Mutating a minibinder against a Streptomyces DUF98 domain-containing protein

Target sequence: MTPAPAALPRPRRSPHSPLLPPETRLLLASDGSTTLLLESLLGLTMTVHVLSQEAVDADALPSGVREVLGLPDGGRAVRRLSELRAPDGRVVSRNLVAHPAADGPHLPDADDRTPLGLRLRALHFPQQHRSLLAHGLTHWDDAVNAPLCAFKEYVIRCADESRIYVRERFNPGLVPVSDTPGTGRPVPGKAN

Starting binder, 63 residues: MKIQGPVEVRFYVDMPPAELIRAYEEQKREVLEREDLTDEEKRLLIEDLDDRIEFAREELARQ

In silico complex, binder last:
Amino acid sequence: MTPAPAALPRPRRSPHSPLLPPETRLLLASDGSTTLLLESLLGLTMTVHVLSQEAVDADALPSGVREVLGLPDGGRAVRRLSELRAPDGRVVSRNLVAHPAADGPHLPDADDRTPLGLRLRALHFPQQHRSLLAHGLTHWDDAVNAPLCAFKEYVIRCADESRIYVRERFNPGLVPVSDTPGTGRPVPGKAN
Amino acid sequence: MKIQGPVEVRFYVDMPPAELIRAYEEQKREVLEREDLTDEEKRLLIEDLDDRIEFAREELARQ
């Protein structure tokens, strides 16, 4: 008689951040489409607005990203800065996308206003996998008194093994980092 | 007083527990030294980092 199969290993879990509101914790923990999650959370349709797209040395990318993308020292990447915006013009997220410069033909170009996940589906890349790298807290903008916001980092591995690094910062007026109004700094543009 | 860039506290998804502990202890030191964080912001961040260090120490002890 064959013995029963061994129990599956318990999944390893990163500690959650109990100080973040539940909706923010869910957004940061998900390996699904961030745009669809945000549209569902906010009840809004959003559009992508590209601020810049340029070729850069890998040293200009956040620490560790070169390795995630498989770039050698001195490798070249395309870095795309963009915003997701609500219909009323409010910026919902500020996004950095990077991929190796050599991976151009199947990745979005600079004038494509479609969110990346929907773009990849439209190009018939149905097997894309998102691997969460990190999340955390940073400033929403560059001002010294800028409010803290949540951010999320992940890599998309496409069916052809190409990799796309994504870093998303979320507007703290829409994706809160505190349940208590007085624990964070004022959010620019939030109705008070 | 140090001149520092923007605040950033990072929580890693898949990192070996010993490395997590070192990274989070370094981040605690940096948070405590920041002059552009309020006392309440520091308290919340330190509590979160301590919780994550405790979790990583439990993971390390399982070996």
């Amino acid at each position: 008689m064959t013995p029963a199969p061994a129990a599956l290993p318990r999944p390893r879990r990163s500690p959650h951040s109990p100080l973040l509101p539940p909706e923010t914790r869910l957004l940061l923990a998900s390996d699904g489409s961030t745009t669809l999650l945000l549209e569902s959370l906010l009840g809004l349709t959003m559009t992508v607005h590209v601020l810049s797209q340029e070729a850069v040395d890998a040293d200009a990318l956040p620490s560790g990203v070169r390795e995630v993308l498989g770039l050698p020292d001195g490798g070249r990447a395309v870095r795309r800065l963009s915003e997701l915006r609500a219909p009323d013009g409010r910026v919902v997220s500020r996004n950095l996308v990077a991929h190796p410069a050599a991976d151009g033909p199947h990745l979005p170009d600079a004038d494509d206003r479609t969110p990346l996940g929907l773009r990849l589906r439209a190009l018939h890349f149905p097997q894309q996998h998102r691997s969460l790298l990190a999340h955390g807290l940073t400033h929403w903008d560059d001002a010294v008194n800028a409010p803290l916001c949540a951010f999320k980092e992940y890599v998309i591995r496409c069916a052809d093994e190409s990799r796309i690094y994504v870093r998303e910062r979320f507007n703290p007026g829409l994706v809160p980092v505190s349940d208590t109004p007085g624990t964070g700094r004022p959010v620019p543009g939030k109705a008070n | 007083m140090k001149i520092q860039g923007p605040v950033e506290v990072r929580f890693y998804v898949d990192m070996p527990p010993a490395e997590l502990i070192r990274a989070y202890e370094e981040q605690k030191r940096e948070v405590l030294e920041r002059e552009d964080l309020t006392d309440e912001e520091k308290r919340l961040l330190i509590e979160d980092l301590d919780d994550r260090i405790e979790f990583a120490r439990e993971e390390l002890a399982r070996q």

The binder's first strand pairs backbone to backbone with the target strand running from Leu133 to Leu137, while binder Glu8 and Arg10 form salt bridges with target Arg167 and Glu153. The binder's second helix lies along the target loop from Arg13 to Leu19. All structures and binding effects here are computed, not measured. Each mutant is compared with its parent, the best design so far, and mutated positions always belong to the binder.

1. In p.Arg52Tyr/p.Phe55Glu, the outgoing arginine hydrogen-bonds to target His135 and the Pro15 backbone, and the phenylalanine rests on target Arg13 and Pro15. With both mutations, the predicted complex is far less stable. The binder shifts, and both new side chains only graze the target. Giving up two anchors together probably explains it, though neither can be blamed alone.

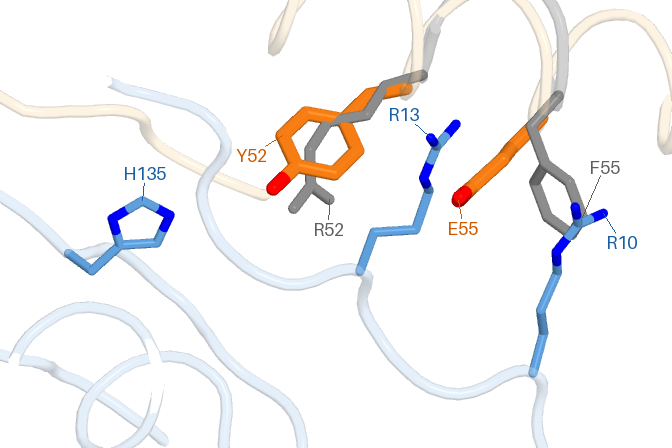
p.Arg52Tyr/p.Phe55Glu near target Arg10, Arg13 and His135, with the old binder laid onto the new pose, old side chains gray, new ones orange and target residues blue. Dashes in these pictures mark polar contacts in a single prediction; a bond that most other predictions lack is treated as absent in the text.

2. p.Tyr12His/p.Glu40Leu replaces peripheral residues: Tyr12 brushes target Leu133 and Ala134, and Glu40 brushes target Thr183. The pair strongly disfavors binding in the model. No reliable placement of the binder emerges, which such faint original contacts do not explain.

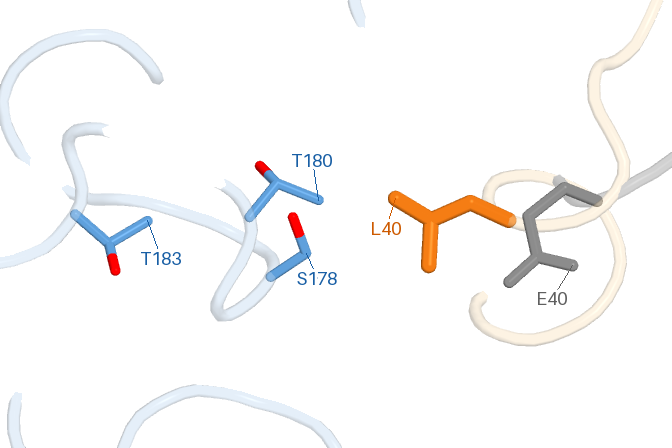
p.Glu40Leu with target Ser178, Thr180 and Thr183.

3. p.Phe55Glu alone removes the ring lying against target Arg13 and Pro15. The computed verdict is a loss. The pose moves, and the glutamate hardly reaches Arg13. In this parent, an opposite charge seems a poor substitute for ring packing.

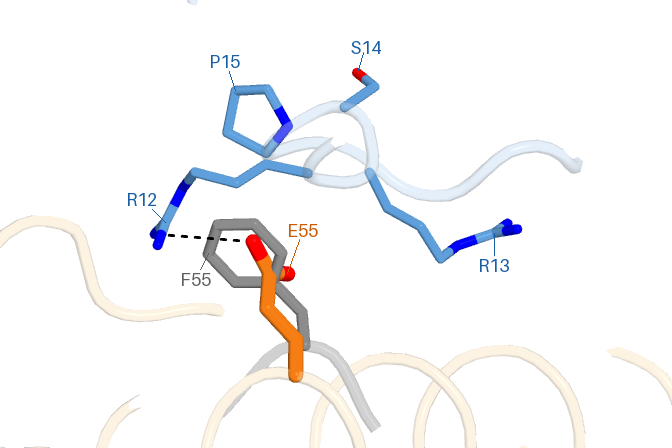
p.Phe55Glu with target Arg12, Arg13, Ser14 and Pro15.

4. p.Val7His/p.Phe55Gln changes that same ring and a valine that contacts target His139 and Leu148 and bonds through its backbone to Thr138. Predicted affinity falls. His7 retains only target His139, Gln55 only target Arg13, and binder Asp48 and Arg52 lose their hydrogen bonds to the target loop. Either mutation could be responsible.

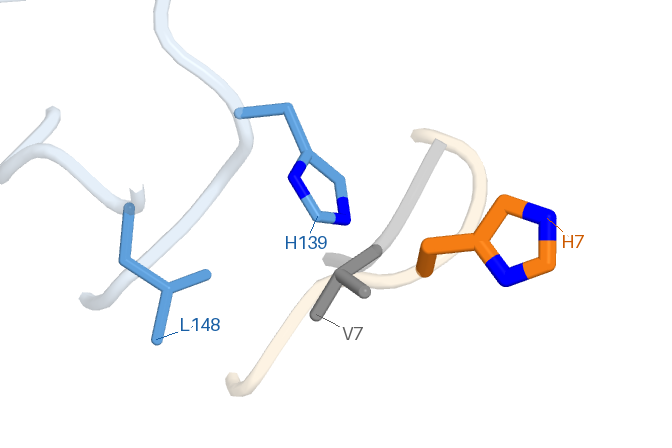
p.Val7His with target His139 and Leu148.

5. In p.Val9Asn/p.Arg52Trp, the valine pairs with the backbone of target Leu137, and the arginine bonds to target Pro15 and His135. Binding is expected to be reduced. Asn9 preserves the pairing, while Trp52 lies against target Pro15, His16 and His135 without hydrogen bonds, and binder Asp48 lets go of target Ser17. Bulk may not replace those polar links, although asparagine is also a poorer strand former than valine.

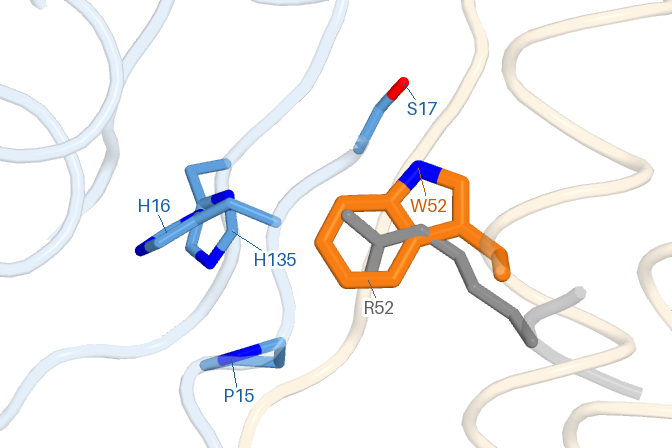
p.Arg52Trp with target Pro15, His16, Ser17 and His135.

6. p.Leu44Phe/p.Asp51Tyr alters the helix where Leu44 meets target Leu19 and Asp51 just skims target Pro18. The modelled complex becomes more stable, and this mutant is the new parent. Phe44 spans target Leu19 and Leu137, while Tyr51 covers target Ser17 and Pro18. Leucine and proline offer nonpolar surfaces that suit aromatic rings, so both mutations plausibly contribute.

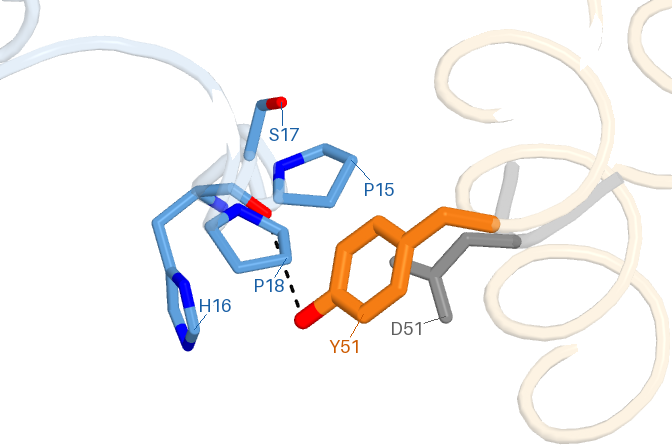
p.Asp51Tyr with target Pro15, His16, Ser17 and Pro18.

7. p.Phe55Glu is now made in this parent, where the ring still sits on target Arg13 and Pro15. It is predicted to be roughly neutral and is not kept. Glu55 again makes little contact, but this time the pose holds. Perhaps the added aromatics make the helix less dependent on Phe55.

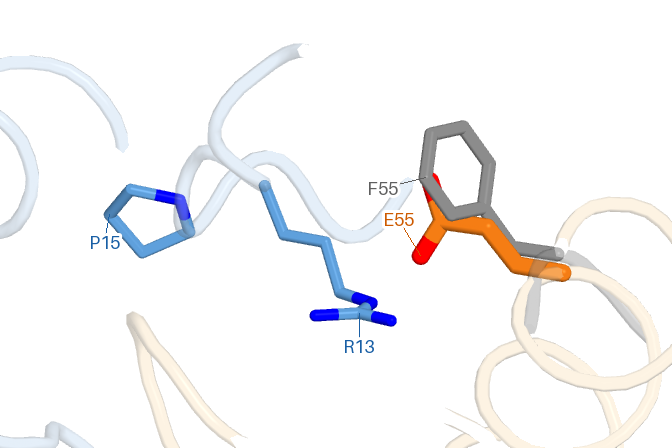
p.Phe55Glu with target Arg13 and Pro15.

8. p.Asp36His changes a binder loop residue that now only grazes target His139. The model returns a loss. The histidine is equally marginal, brushing target Val144, and the contacts offer no clear explanation.

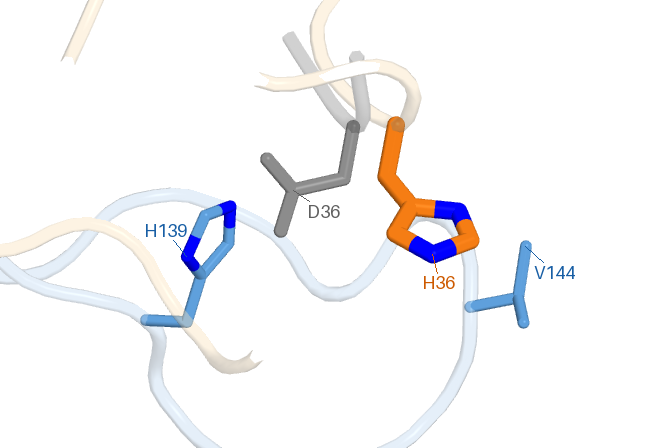
p.Asp36His with target His139 and Val144.

9. p.Phe44Leu/p.Tyr51Phe removes the ring on target Leu19 and Leu137, along with the hydroxyl of the tyrosine on target Ser17 and Pro18. Computed affinity drops sharply. Leu44 contacts target Leu148 instead, while Phe51 still lies along target Pro15 through Pro18. That points toward lost packing at position 44, but a role for the hydroxyl cannot be excluded.

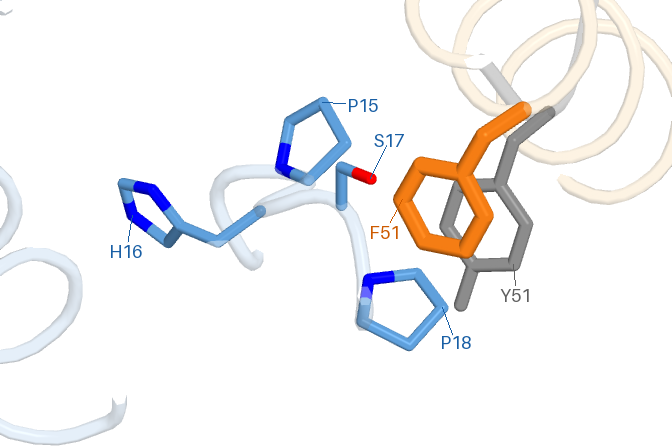
p.Tyr51Phe with target Pro15, His16, Ser17 and Pro18.

10. In p.Asp48Asn/p.Arg52Tyr, the aspartate hydrogen-bonds to target Ser17, and the arginine to target His135 and the Pro15 backbone. Predicted binding is enhanced, and both mutations are carried forward. Asn48 keeps the Ser17 bond and adds contact with target Leu19. Tyr52 nestles against target Ser14, His16, Ser17 and His135, bonding to His135 and the Ser17 backbone. It appears to combine packing with polar links between the target's loop and strand. It made no such contacts in mutant 1, so its neighbors probably matter.

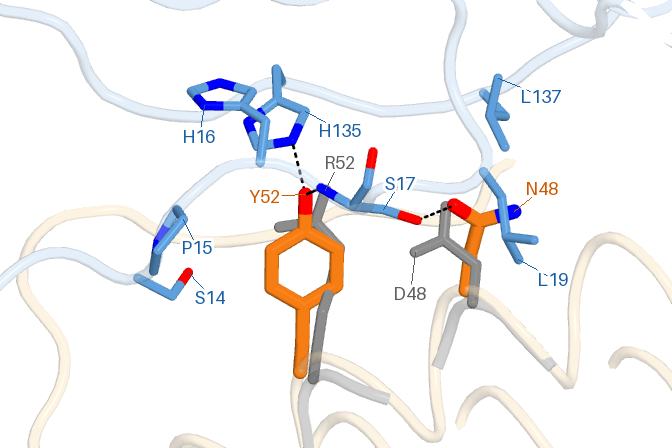
p.Asp48Asn/p.Arg52Tyr with target Ser14, Pro15, His16, Ser17, Leu19, His135 and Leu137.

11. p.Val13Tyr lies just past the binder's strand, where the valine touches target Arg13, Leu132 and Leu133 and pairs with the Leu133 backbone. The predicted complex is more stable, making this the parent. Tyr13 keeps the pairing, extends its packing to target His16, Ala134 and His135, and hydrogen-bonds to both histidines. A long ring with a polar tip seems to reach partners that valine cannot.

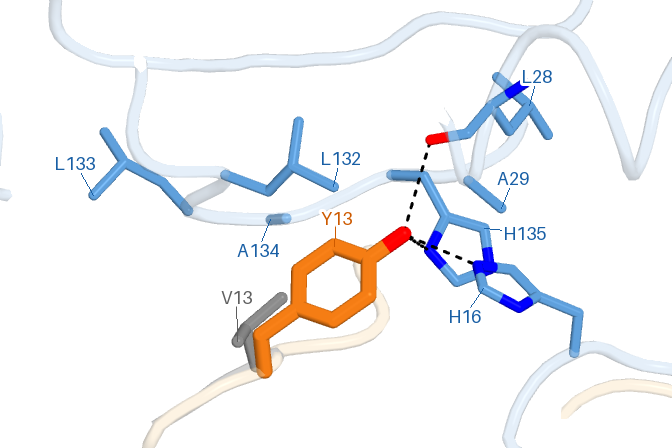
p.Val13Tyr with target His16, Leu28, Ala29 and Leu132 through His135.

12. p.Glu41Leu/p.Glu54Asp replaces Glu41, in faint contact with target Ala146 and Leu148, and Glu54, which leans on target Arg13. The pair is about neutral for modelled binding, so the parent stays. Leu41 settles onto target Leu148, while the shorter Asp54 nearly loses target Arg13. The effects may cancel, or both may be small.

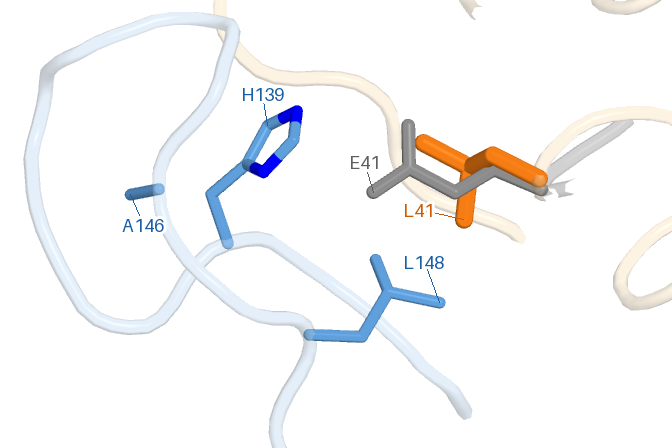
p.Glu41Leu with target His139, Ala146 and Leu148.

13. p.Val7Leu enlarges a residue that rests on target His139 and makes backbone hydrogen bonds to Thr138 and His139. The computed result is essentially a tie, and the valine stays. Leu7 adds packing on target Thr138 but loses the His139 bond, and binder Pro6 slips off that histidine. It looks like an even exchange.

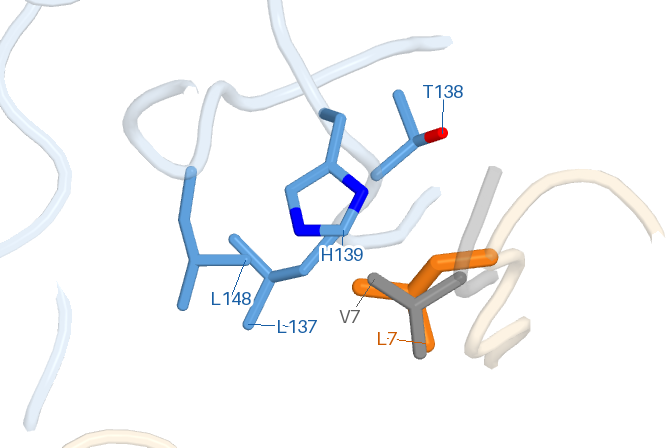
p.Val7Leu with target Leu137, Thr138, His139 and Leu148.

14. p.Tyr13Val/p.Asn48Val takes out the tyrosine bonded to target His16 and His135 and the asparagine bonded to target Ser17. Predicted affinity falls steeply. The valines retain nonpolar contact, Val13 with target Leu132 and Leu133 and Val48 with target Leu19, but those side-chain hydrogen bonds vanish. Reversing mutant 11 likely accounts for some of the drop, and the share due to Val48 is not isolated.

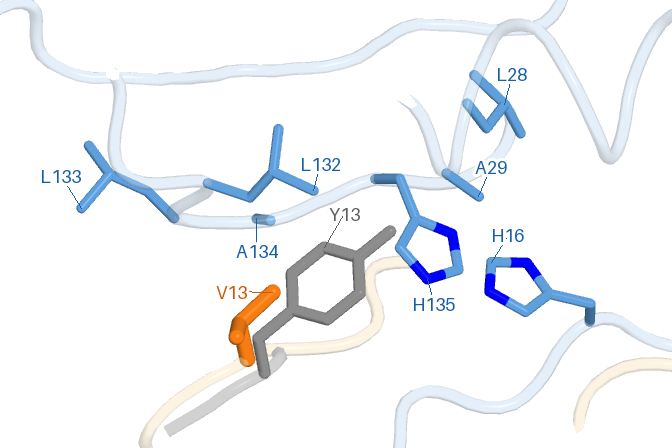
p.Tyr13Val with target His16, Leu28, Ala29 and Leu132 through His135.

15. p.Tyr13Trp/p.Phe55Glu changes the same histidine-bound tyrosine and the ring covering target Arg13, Ser14 and Pro15. Binding is expected to weaken. Trp13 reaches target Ala29 but bonds to neither histidine, Glu55 keeps only target Arg13, and binder Asn48 loses its bond to target Ser17. Since Glu55 was tolerated in mutant 7, I suspect the tryptophan, though Glu55 was costly in mutant 3.

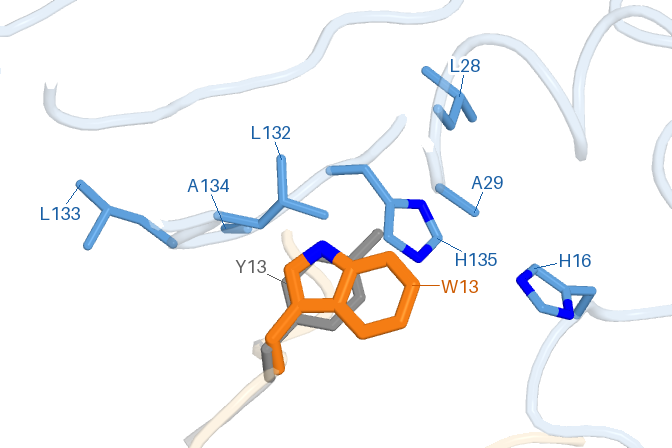
p.Tyr13Trp with target His16, Leu28, Ala29 and Leu132 through His135.

16. p.Tyr52Leu removes the ring that sits against target His16, Ser17 and His135 and bonds to the latter two. The modelled complex is much less stable. Leu52 merely skims target Pro15. This single mutation shows how much the parent relies on Tyr52, presumably because leucine has neither the reach nor the hydroxyl to join loop and strand.

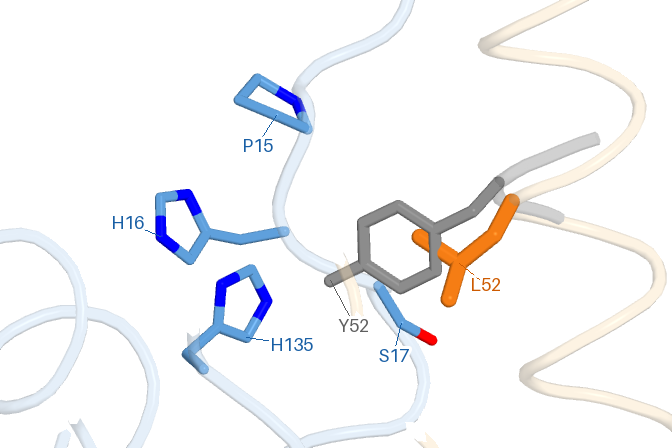
p.Tyr52Leu with target Pro15, His16, Ser17 and His135.

The best design overall is mutant 11, carrying p.Val13Tyr/p.Leu44Phe/p.Asp48Asn/p.Asp51Tyr/p.Arg52Tyr. It is predicted to bind far better than the starting binder, with a confidently modelled interface.

Final sequence: MKIQGPVEVRFYYDMPPAELIRAYEEQKREVLEREDLTDEEKRFLIENLDYYIEFAREELARQ

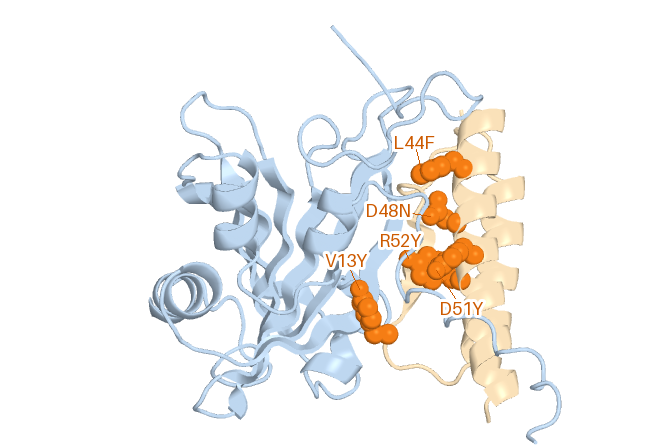
The final complex, with the target pale blue, the binder pale orange and side chains that differ from the start shown as orange spheres.

The predictions favor a binder that retains the strand pairing through Val9, Phe11 and position 13, flanked by the salt bridges from its Glu8 and Arg10. Around target His16 and His135, they favor tyrosines at binder positions 13 and 52, which pack and hydrogen-bond at once. Each is supported by a single mutation.

Along the binder's helix, the evidence comes from paired mutations. It favors phenylalanine at 44 against target Leu137, asparagine at 48 bonding to target Ser17, and tyrosine at 51 over target Pro18, where it also bonds to the Ser14 backbone in the final model. Binder Phe55 is worth keeping on target Arg13 and Pro15, though its importance varies with the parent.

The changes to avoid are those that give up the hydrogen bonds to the target's histidines, whether for a smaller aliphatic side chain or, less certainly, for tryptophan. Extra leucine packing at binder positions 7 and 41 brings no evident predicted gain. Residues that scarcely touch the target are not automatically free to change either, since mutants at binder positions 12, 36 and 40 fare worse in the model.